Mutating a minibinder against cytochrome b5

The target is cytochrome b5 from Wallemia, possibly a single domain of it.

Target sequence: MTTIINLVLTIKLIYDIFRLIYPSINYQILTYTPKSSTIFRSYSPKELYEFNGKDESKPIYIAIGGLVFDVTKGKSFYGPDGPYGNFAGRDASRGMALHSFDEDILTPIDEPKDSLSDLTREQRSAMDEWIDHFKRKYTVVGSF

Starting binder sequence: SEEERMRRRLERYLAVFRFLLRFERFLEENFPGSRRGRRIIRRLEEEMRRLKIFIAKNFPQFL

Folding the sequences together gives this model.
């Protein structure tokens, strides 16, 4: 952890140089605004995957604990090149429960949904804390 | 707020990483065979993975 401050300062220097070269890099918010009358609906793994951020005209969705969240406001983290872009359009439940963010934690979209039946009480509680956080920050748009 | 400034700073750093990765991958696709280019891509991917862990551990509220 002690090297993290140095990493941040190094990145800041690179960013400052980049801004001098590319002063207008402003990745404008592509405004896909969910309508207030958006219908709460059920999503299959393949249907959810359509909202993976690769199509900029569509919102970005993530499933956690059977709920589907519109995380488009967080595209700096969940967009195609963001550090958590592997969760976009996917069921992140196991990752949130286990604090694992690698691709191998994700259930392939052509396989049955992860039952999560093997989670310990502590792991399920960790996932529930993430769900509560997402409910406060993002819009629930459906079930998974 | 100080937390909001940290979030914006972090998002700016992510934008720089995103640009650098895209640029280096473009170079590798169009001018392949560079050991330096492949090493840079691997290093950037590793730093992104470390940043992912750091954010989730220290700033989960931003996610």
């Amino acid at each position: 952890m002690t090297t993290i401050i140095n990493l941040v300062l190094t990145i800041k220097l690179i960013y400052d140089i980049f801004r001098l070269i590319y002063p207008s890099i402003n990745y404008q918010i592509l405004t896909y605004t969910p309508k207030s009358s958006t219908i709460f609906r059920s999503y299959s793994p393949k249907e959810l995957y359509e909202f993976n951020g690769k199509d900029e005209s569509k919102p970005i969705y993530i499933a956690i604990g059977g709920l589907v969240f519109d995380v488009t406001k967080g595209k700096s983290f969940y967009g195609p090149d963001g550090p958590y872009g592997n969760f976009a359009g996917r069921d992140a439940s196991r990752g949130m429960a286990l604090h694992s963010f690698d691709e191998d934690i994700l259930t392939p979209i052509d396989e049955p949904k992860d039952s999560l039946s093997d989670l310990t009480r502590e792991q399920r509680s960790a996932m529930d804390e993430w769900i509560d956080h997402f409910k406060r920050k993002y819009t629930v748009v459906g079930s998974f | 707020s100080e937390e909001e400034r940290m979030r914006r700073r972090l998002e700016r750093y992510l934008a720089v990483f995103r640009f650098l990765l895209r640029f280096e991958r473009f170079l590798e696709e169009n001018f392949p065979g560079s050991r330096r280019g492949r090493r840079i891509i691997r290093r950037l991917e590793e730093e992104m993975r470390r940043l992912k862990i750091f954010i989730a551990k220290n700033f989960p509220q931003f996610l």

Every structure here, and every gain, loss or lack of change, is a computational estimate rather than a measurement.

1. We begin by mutating the binder's Tyr13 to Glu and Gln61 to Tyr, and the variant ranks about level with the starting design. Glutamate, on the first helix, gives up tyrosine's contact with the target's Val8. In the binder's tail, Tyr61 only grazes the target's His133 and Lys137, as glutamine did, so the ring adds little.

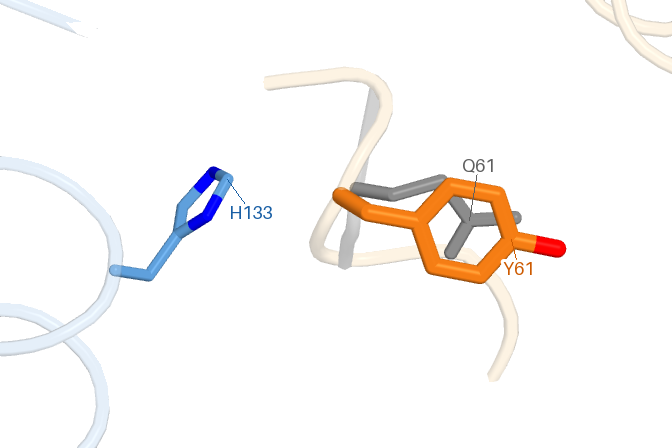
Gln61 to Tyr near the target's His133, with the old binder overlaid on the new pose; close-ups show the old side chain in gray, the new one in orange and target residues in blue. These views use one predicted model apiece and draw its polar contacts as dashes; some don't hold up in repeat predictions, and the text doesn't count them.

2. Next come Glu11 to Lys and Gln61 to Asn, which are predicted to leave binding much as it is. Lys11 still touches the target's Phe77 but loses glutamate's hydrogen bond to Ser76, while Asn61 stays at the fringe. The binder shifts and picks up contacts with the target's His99, Phe101 and Trp130, to no net benefit.

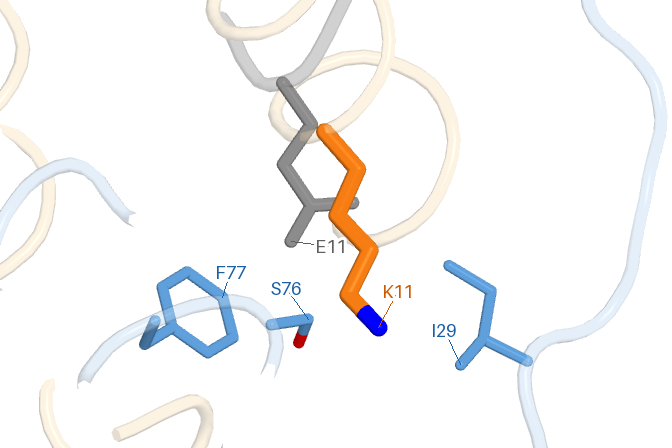
Glu11 to Lys, with the target's Ile29, Ser76 and Phe77.

3. Asn58 to Trp with Leu63 to Glu is expected to hurt. Asn58 has no lasting target contact, but Leu63, the binder's last residue, nestles among the target's Phe77, Tyr84 and Trp130 while its backbone hydrogen-bonds to Tyr78 and Tyr138. The variant cannot be placed reliably. A charge in that aromatic pocket is the likely problem, though the tryptophan may contribute.

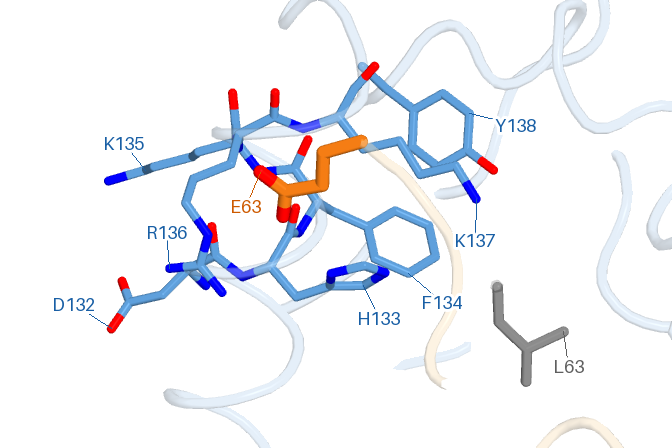
Leu63 to Glu, overlaid on the earlier pose, with target residues Asp132 through Tyr138.

4. Phe54 to Ala makes no appreciable difference to the ranking. Neither residue, on the binder's second helix, keeps hold of the target, which probably explains why a whole ring can go.

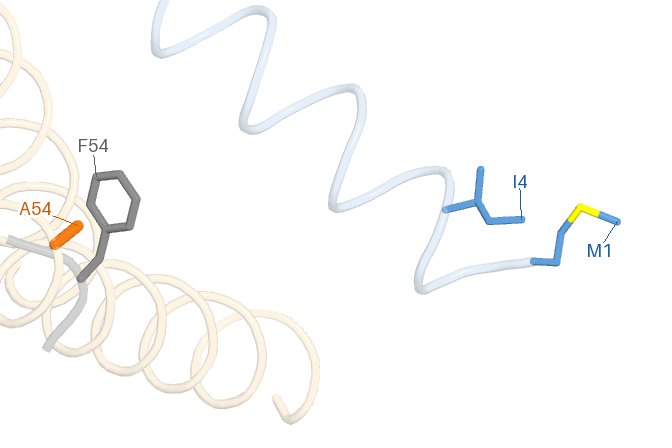
Phe54 to Ala, with the target's Met1 and Ile4.

5. With Arg12 to Asn and Leu63 to His, binding is predicted to be impaired. The original arginine lies against the target's Tyr15, but we cannot follow the new contacts because the pose is uncertain. Polar histidine may be a poor replacement for leucine among aromatic rings, although this pair does not separate the two mutations.

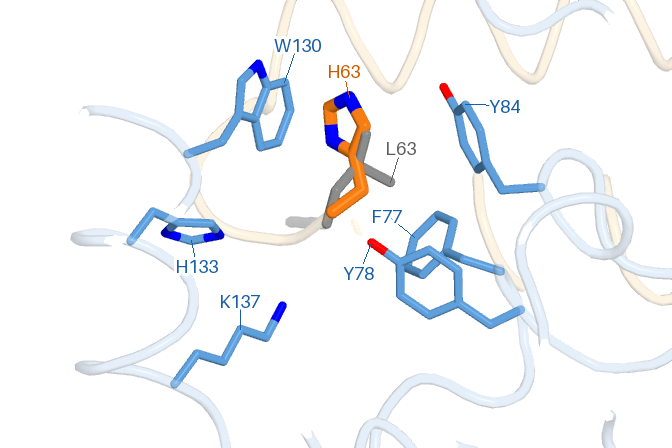
Leu63 to His, overlaid on the earlier pose, with target residues including Phe77, Tyr84 and Trp130.

6. Now take Val16 to Pro and Phe54 to Ile, a combination that ranks about the same as the starting design. Proline loses valine's contact with the target's Tyr15, and position 54 remains off the interface. Proline usually strains a helix, yet here the pose shifts without an evident penalty.

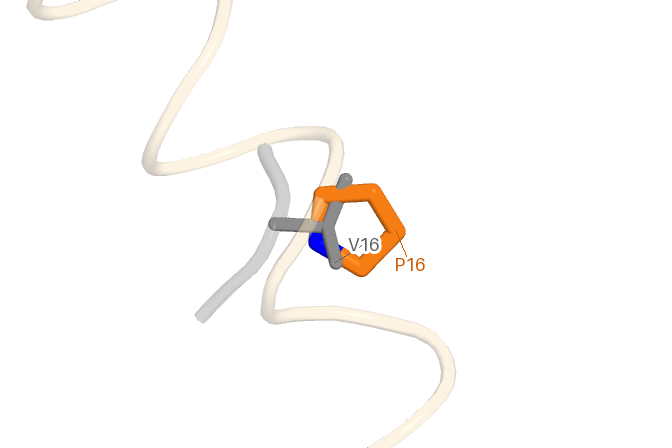
Val16 to Pro, with the old binder overlaid on the new pose and no target residue close enough to draw.

7. Arg12 to Lys, alone, is predicted to be neutral. The positive charge stays, but the contact with the target's Tyr15 goes, and the binder's Val16 and Phe17 also let go of Tyr15 and Ile11. This early stretch of the target seems to offer little worth holding.

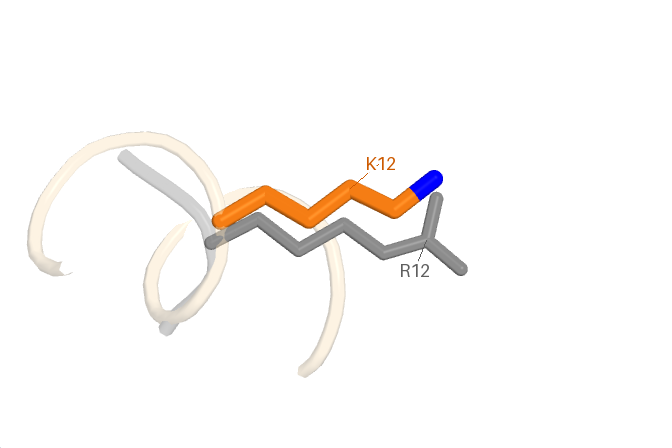
Arg12 to Lys, with the old binder overlaid on the new pose and no target residue in range.

8. Asn58 to Ile is expected neither to help nor to hurt. Like asparagine, isoleucine finds no steady partner on the target, so the added hydrophobic surface apparently goes unused.

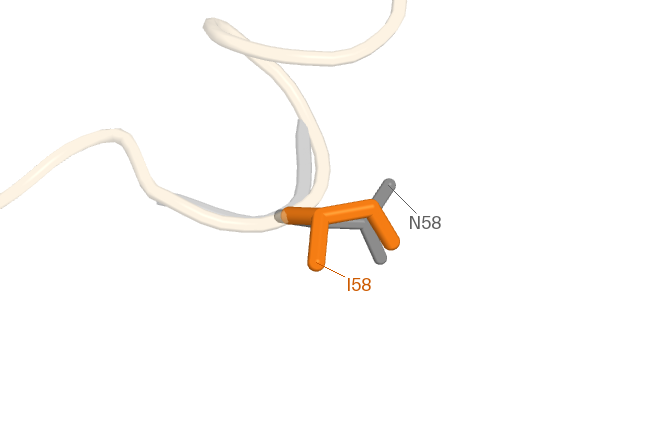
Asn58 to Ile, with the old binder overlaid on the new pose and no target residue nearby.

9. Glu11 to Arg with Phe19 to Met leaves the ranking essentially unchanged. Arg11 touches the target's Ser76 without the old hydrogen bond or the Phe77 contact. Flexible Met19 trades the target's Phe18 for Asp16, Ile17 and Leu20 as the pose moves. Again, rearranging contacts near the start of the target chain brings no predicted gain.

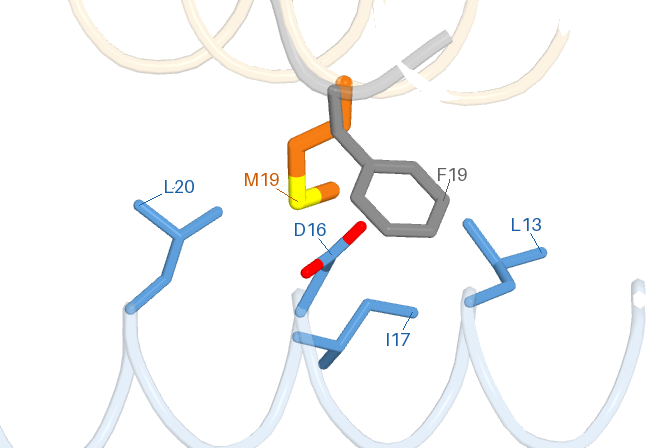
Phe19 to Met, with the old binder overlaid on the new pose, beside the target's Leu13, Asp16, Ile17 and Leu20.

10. Tyr13 to Arg is predicted to improve binding, and becomes the best design so far. Arginine drops the contact with the target's Val8 and forms no steady replacement. The binder shifts, bringing its Ile53, Ala56 and Lys57 against the target's Phe101, Trp130 and His99, respectively. But variant 2 gains those same contacts without ranking higher, and variant 1 also removes the tyrosine, so the contacts alone don't explain this improvement.

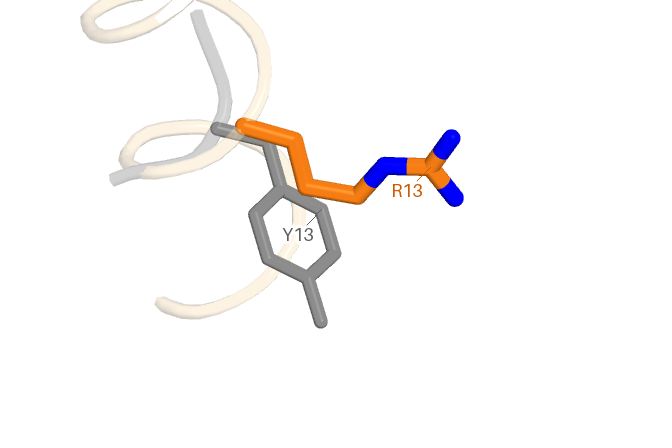
Tyr13 to Arg, with the old binder overlaid on the new pose and no target residue close enough to draw.

11. Keeping Arg13, we mutate Gln61 to Leu, and the variant ranks lower. In the best design so far, Gln61 makes a backbone hydrogen bond with the target's Lys137. Leucine rests against His133 instead, and the binder's Glu11 loses its bond to the target's Ser76. Those losses may outweigh the new contact. Tyrosine and asparagine were tolerated here, but in paired mutations of a design whose Gln61 hardly reached the target.

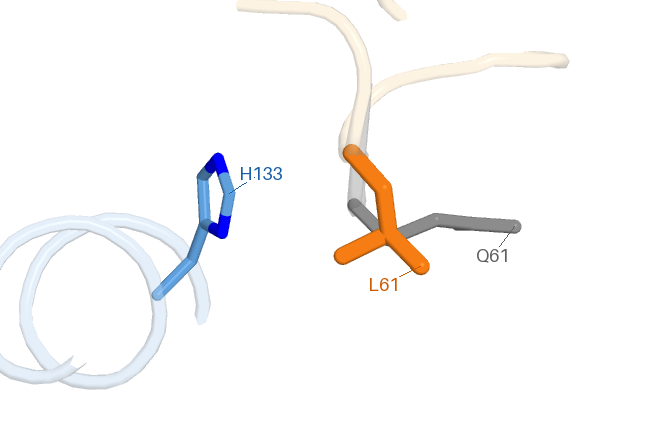
Gln61 to Leu, with the target's His133.

12. Glu24 to Lys together with Lys52 to Arg is predicted to improve binding greatly, and both join Arg13 in the best design so far. Position 24 has no steady target contact before or after. Arg52, like lysine, lies against the target's Pro83, Tyr84 and Phe101 and keeps a backbone hydrogen bond with Tyr84, though the bond to Pro83's backbone disappears. As the pose shifts, the binder's Leu10 and Leu14 settle against the target's Phe77, and its Phe17 against Gly82. Better seating of the first helix may explain the gain, but we cannot credit either mutation alone.

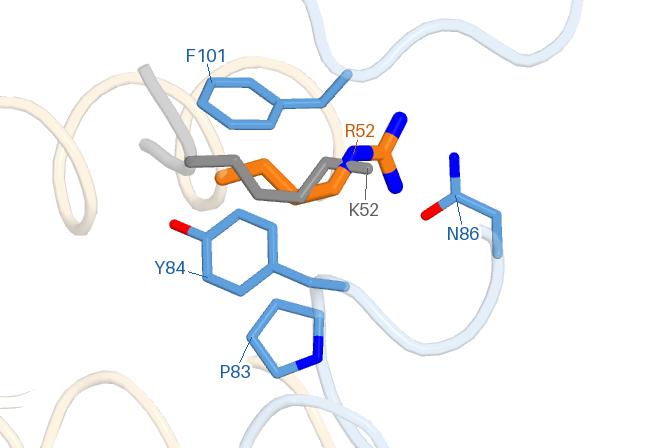
Lys52 to Arg, with the target's Pro83, Tyr84, Asn86 and Phe101.

13. From there, Leu10 to Phe and Leu63 to Met give what is expected to be a much weaker binder. Phe10 touches the target's Phe77 just as leucine did. Met63 keeps the backbone bonds and the contacts with the target's Tyr84 and Trp130, but loses Phe77. Unbranched methionine may fill the pocket less well, or the larger Phe10 may disturb the fit.

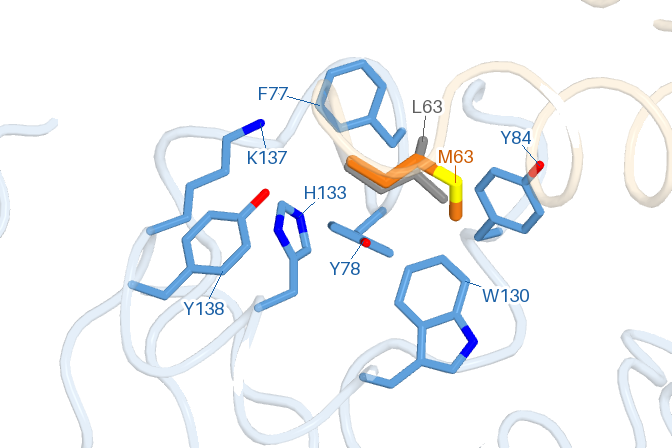
Leu63 to Met, with the old binder overlaid on the new pose, among target residues including Phe77, Tyr84 and Trp130.

14. Arg52 to Ile ranks about level with the best design so far, so arginine stays. Isoleucine preserves the contacts with the target's Pro83, Tyr84 and Phe101, as well as the backbone bond. This suggests that the position works through its hydrocarbon portion and backbone, and that the charge is dispensable.

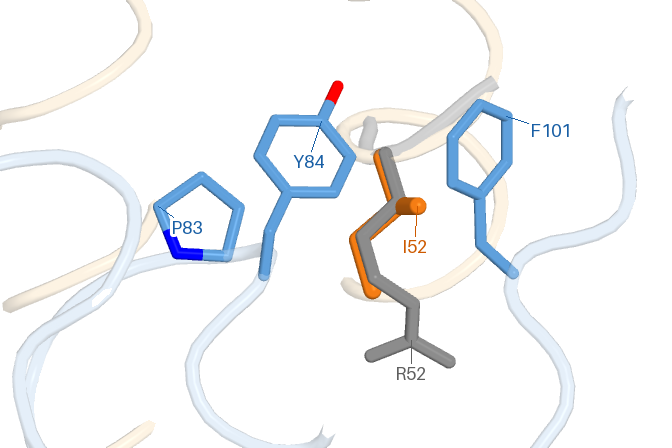
Arg52 to Ile, with the old binder overlaid on the new pose, beside the target's Pro83, Tyr84 and Phe101.

15. Leu63 to Tyr is predicted to destabilize the complex severely. Tyrosine still touches the target's Phe77 and Trp130, but loses Tyr84, and the backbone bonds to Tyr78 and Tyr138 give way to one with His133. The ring appears too bulky to sit where leucine does. Because this mutation comes alone, it isolates position 63 as critical in these predictions.

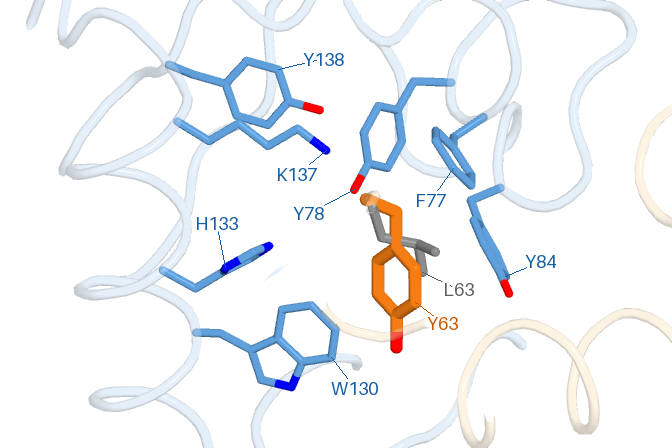
Leu63 to Tyr, with the old binder overlaid on the new pose, among target residues including Tyr78, Tyr84, His133 and Tyr138.

16. Arg12 to Gly has no notable effect on predicted binding. In the current pose the arginine has no lasting target contact, and neither does glycine, so the interface seems to have nothing to lose here.

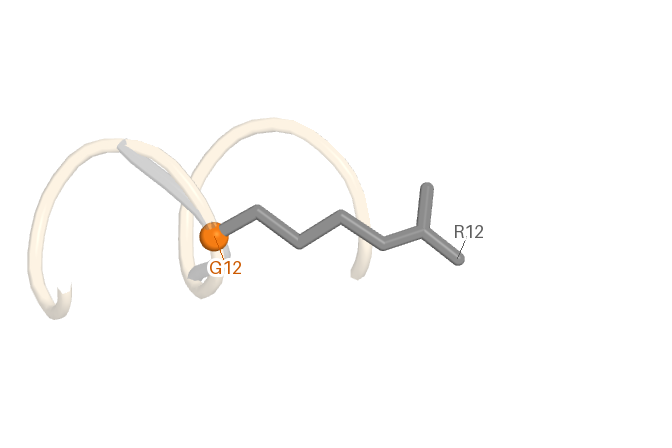
Arg12 to Gly, with the old binder overlaid on the new pose and no target residue in range.

17. Ala56 to Glu is expected to hurt. Alanine sits against the target's Phe101 and makes a backbone hydrogen bond with Tyr84. Glutamate keeps both, and even adds a hydrogen bond to His99 and a contact with Trp130 as the pose shifts. More contacts need not mean a better design: burying a carboxylate beside aromatic rings may cost more than the new bond repays.

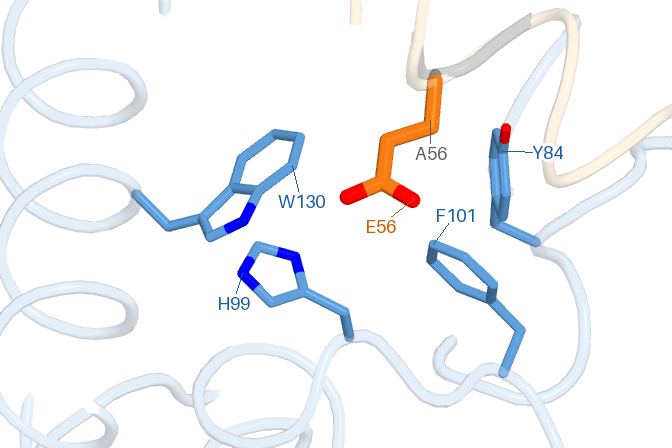
Ala56 to Glu, with the old binder overlaid on the new pose, beside the target's Tyr84, His99, Phe101 and Trp130.

18. Phe54 to Ile, this time by itself, leaves the ranking where it is. Neither side chain engages the target steadily, consistent with the earlier tolerance at this position.

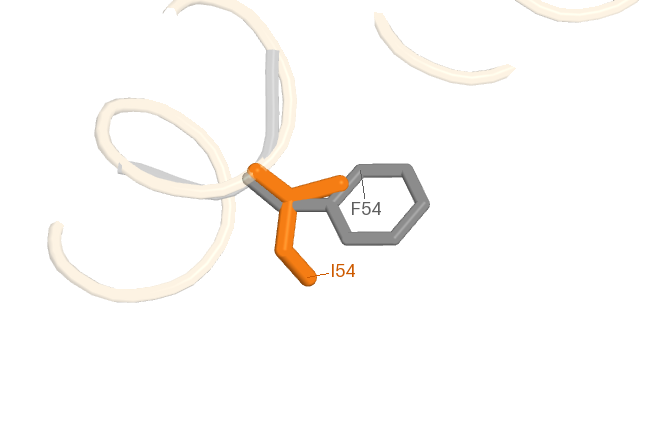
Phe54 to Ile, with the old binder overlaid on the new pose and no target residue nearby.

19. Leu14 to Phe with Arg52 to Tyr is predicted to impair binding sharply. Before the mutations, Leu14 lies against the target's Phe77 and Pro83, and Arg52 against Pro83, Tyr84 and Phe101. Afterwards there is no dependable pose to inspect. Two rigid rings may crowd the area around Pro83, but either mutation could be responsible.

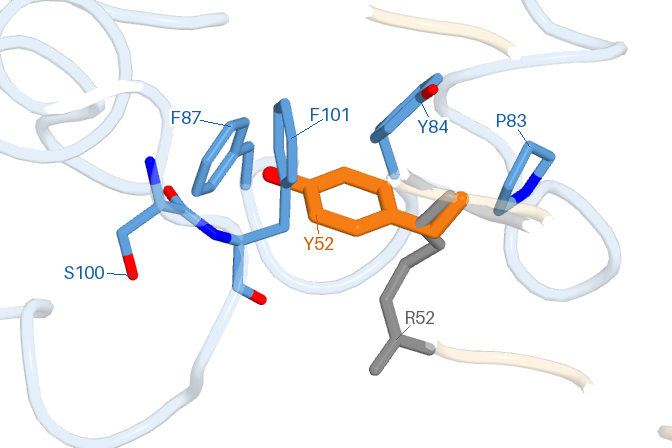
Arg52 to Tyr, overlaid on the earlier pose, with the target's Pro83, Tyr84, Phe87, Ser100 and Phe101.

The best design overall is variant 12, carrying Tyr13 to Arg, Glu24 to Lys and Lys52 to Arg. It ranks far higher than the starting design, and its interface is predicted with confidence.

Final binder sequence: SEEERMRRRLERRLAVFRFLLRFKRFLEENFPGSRRGRRIIRRLEEEMRRLRIFIAKNFPQFL

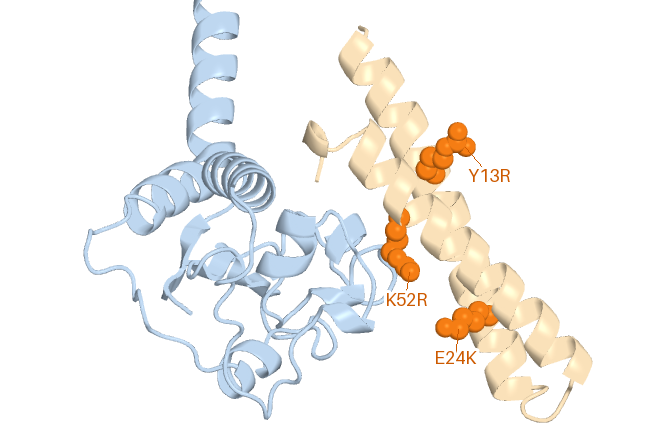
The whole final complex, with the target in pale blue, the binder in pale orange and the side chains that differ from the start as orange spheres.

So what does this target want? Above all, the predictions favor leucine at binder position 63, fitted among the target's Phe77, Tyr84 and Trp130, with its backbone bonded to Tyr78 and Tyr138. Every variant replacing it ranks lower, though only tyrosine is tested alone. Beside it, the backbone of the binder's Phe62 holds the target's Lys137.

On the first helix, the favored design places Leu10 and Leu14 against the target's Phe77, and Phe17 against Gly82 and Pro83. On the second, position 52 suits arginine or isoleucine against the target's Pro83, Tyr84 and Phe101, Ile55 touches Tyr84, and position 56 prefers small alanine to glutamate. The binder's Arg25 and Arg49 form modelled salt bridges with the target's Asp81 and Asp102, although no variant tests them.

Away from the interface, the predictions favor Arg13 and, paired with Arg52, Lys24, while positions 12, 54 and 58 tolerate change. They argue against leucine at 61, glutamate at 56 and bulky or polar replacements at 63, and more tentatively against aromatic rings at 10, 14 and 52. What they favor is compact, nonpolar contact with the target's aromatic patch, with the backbone hydrogen bonds left intact.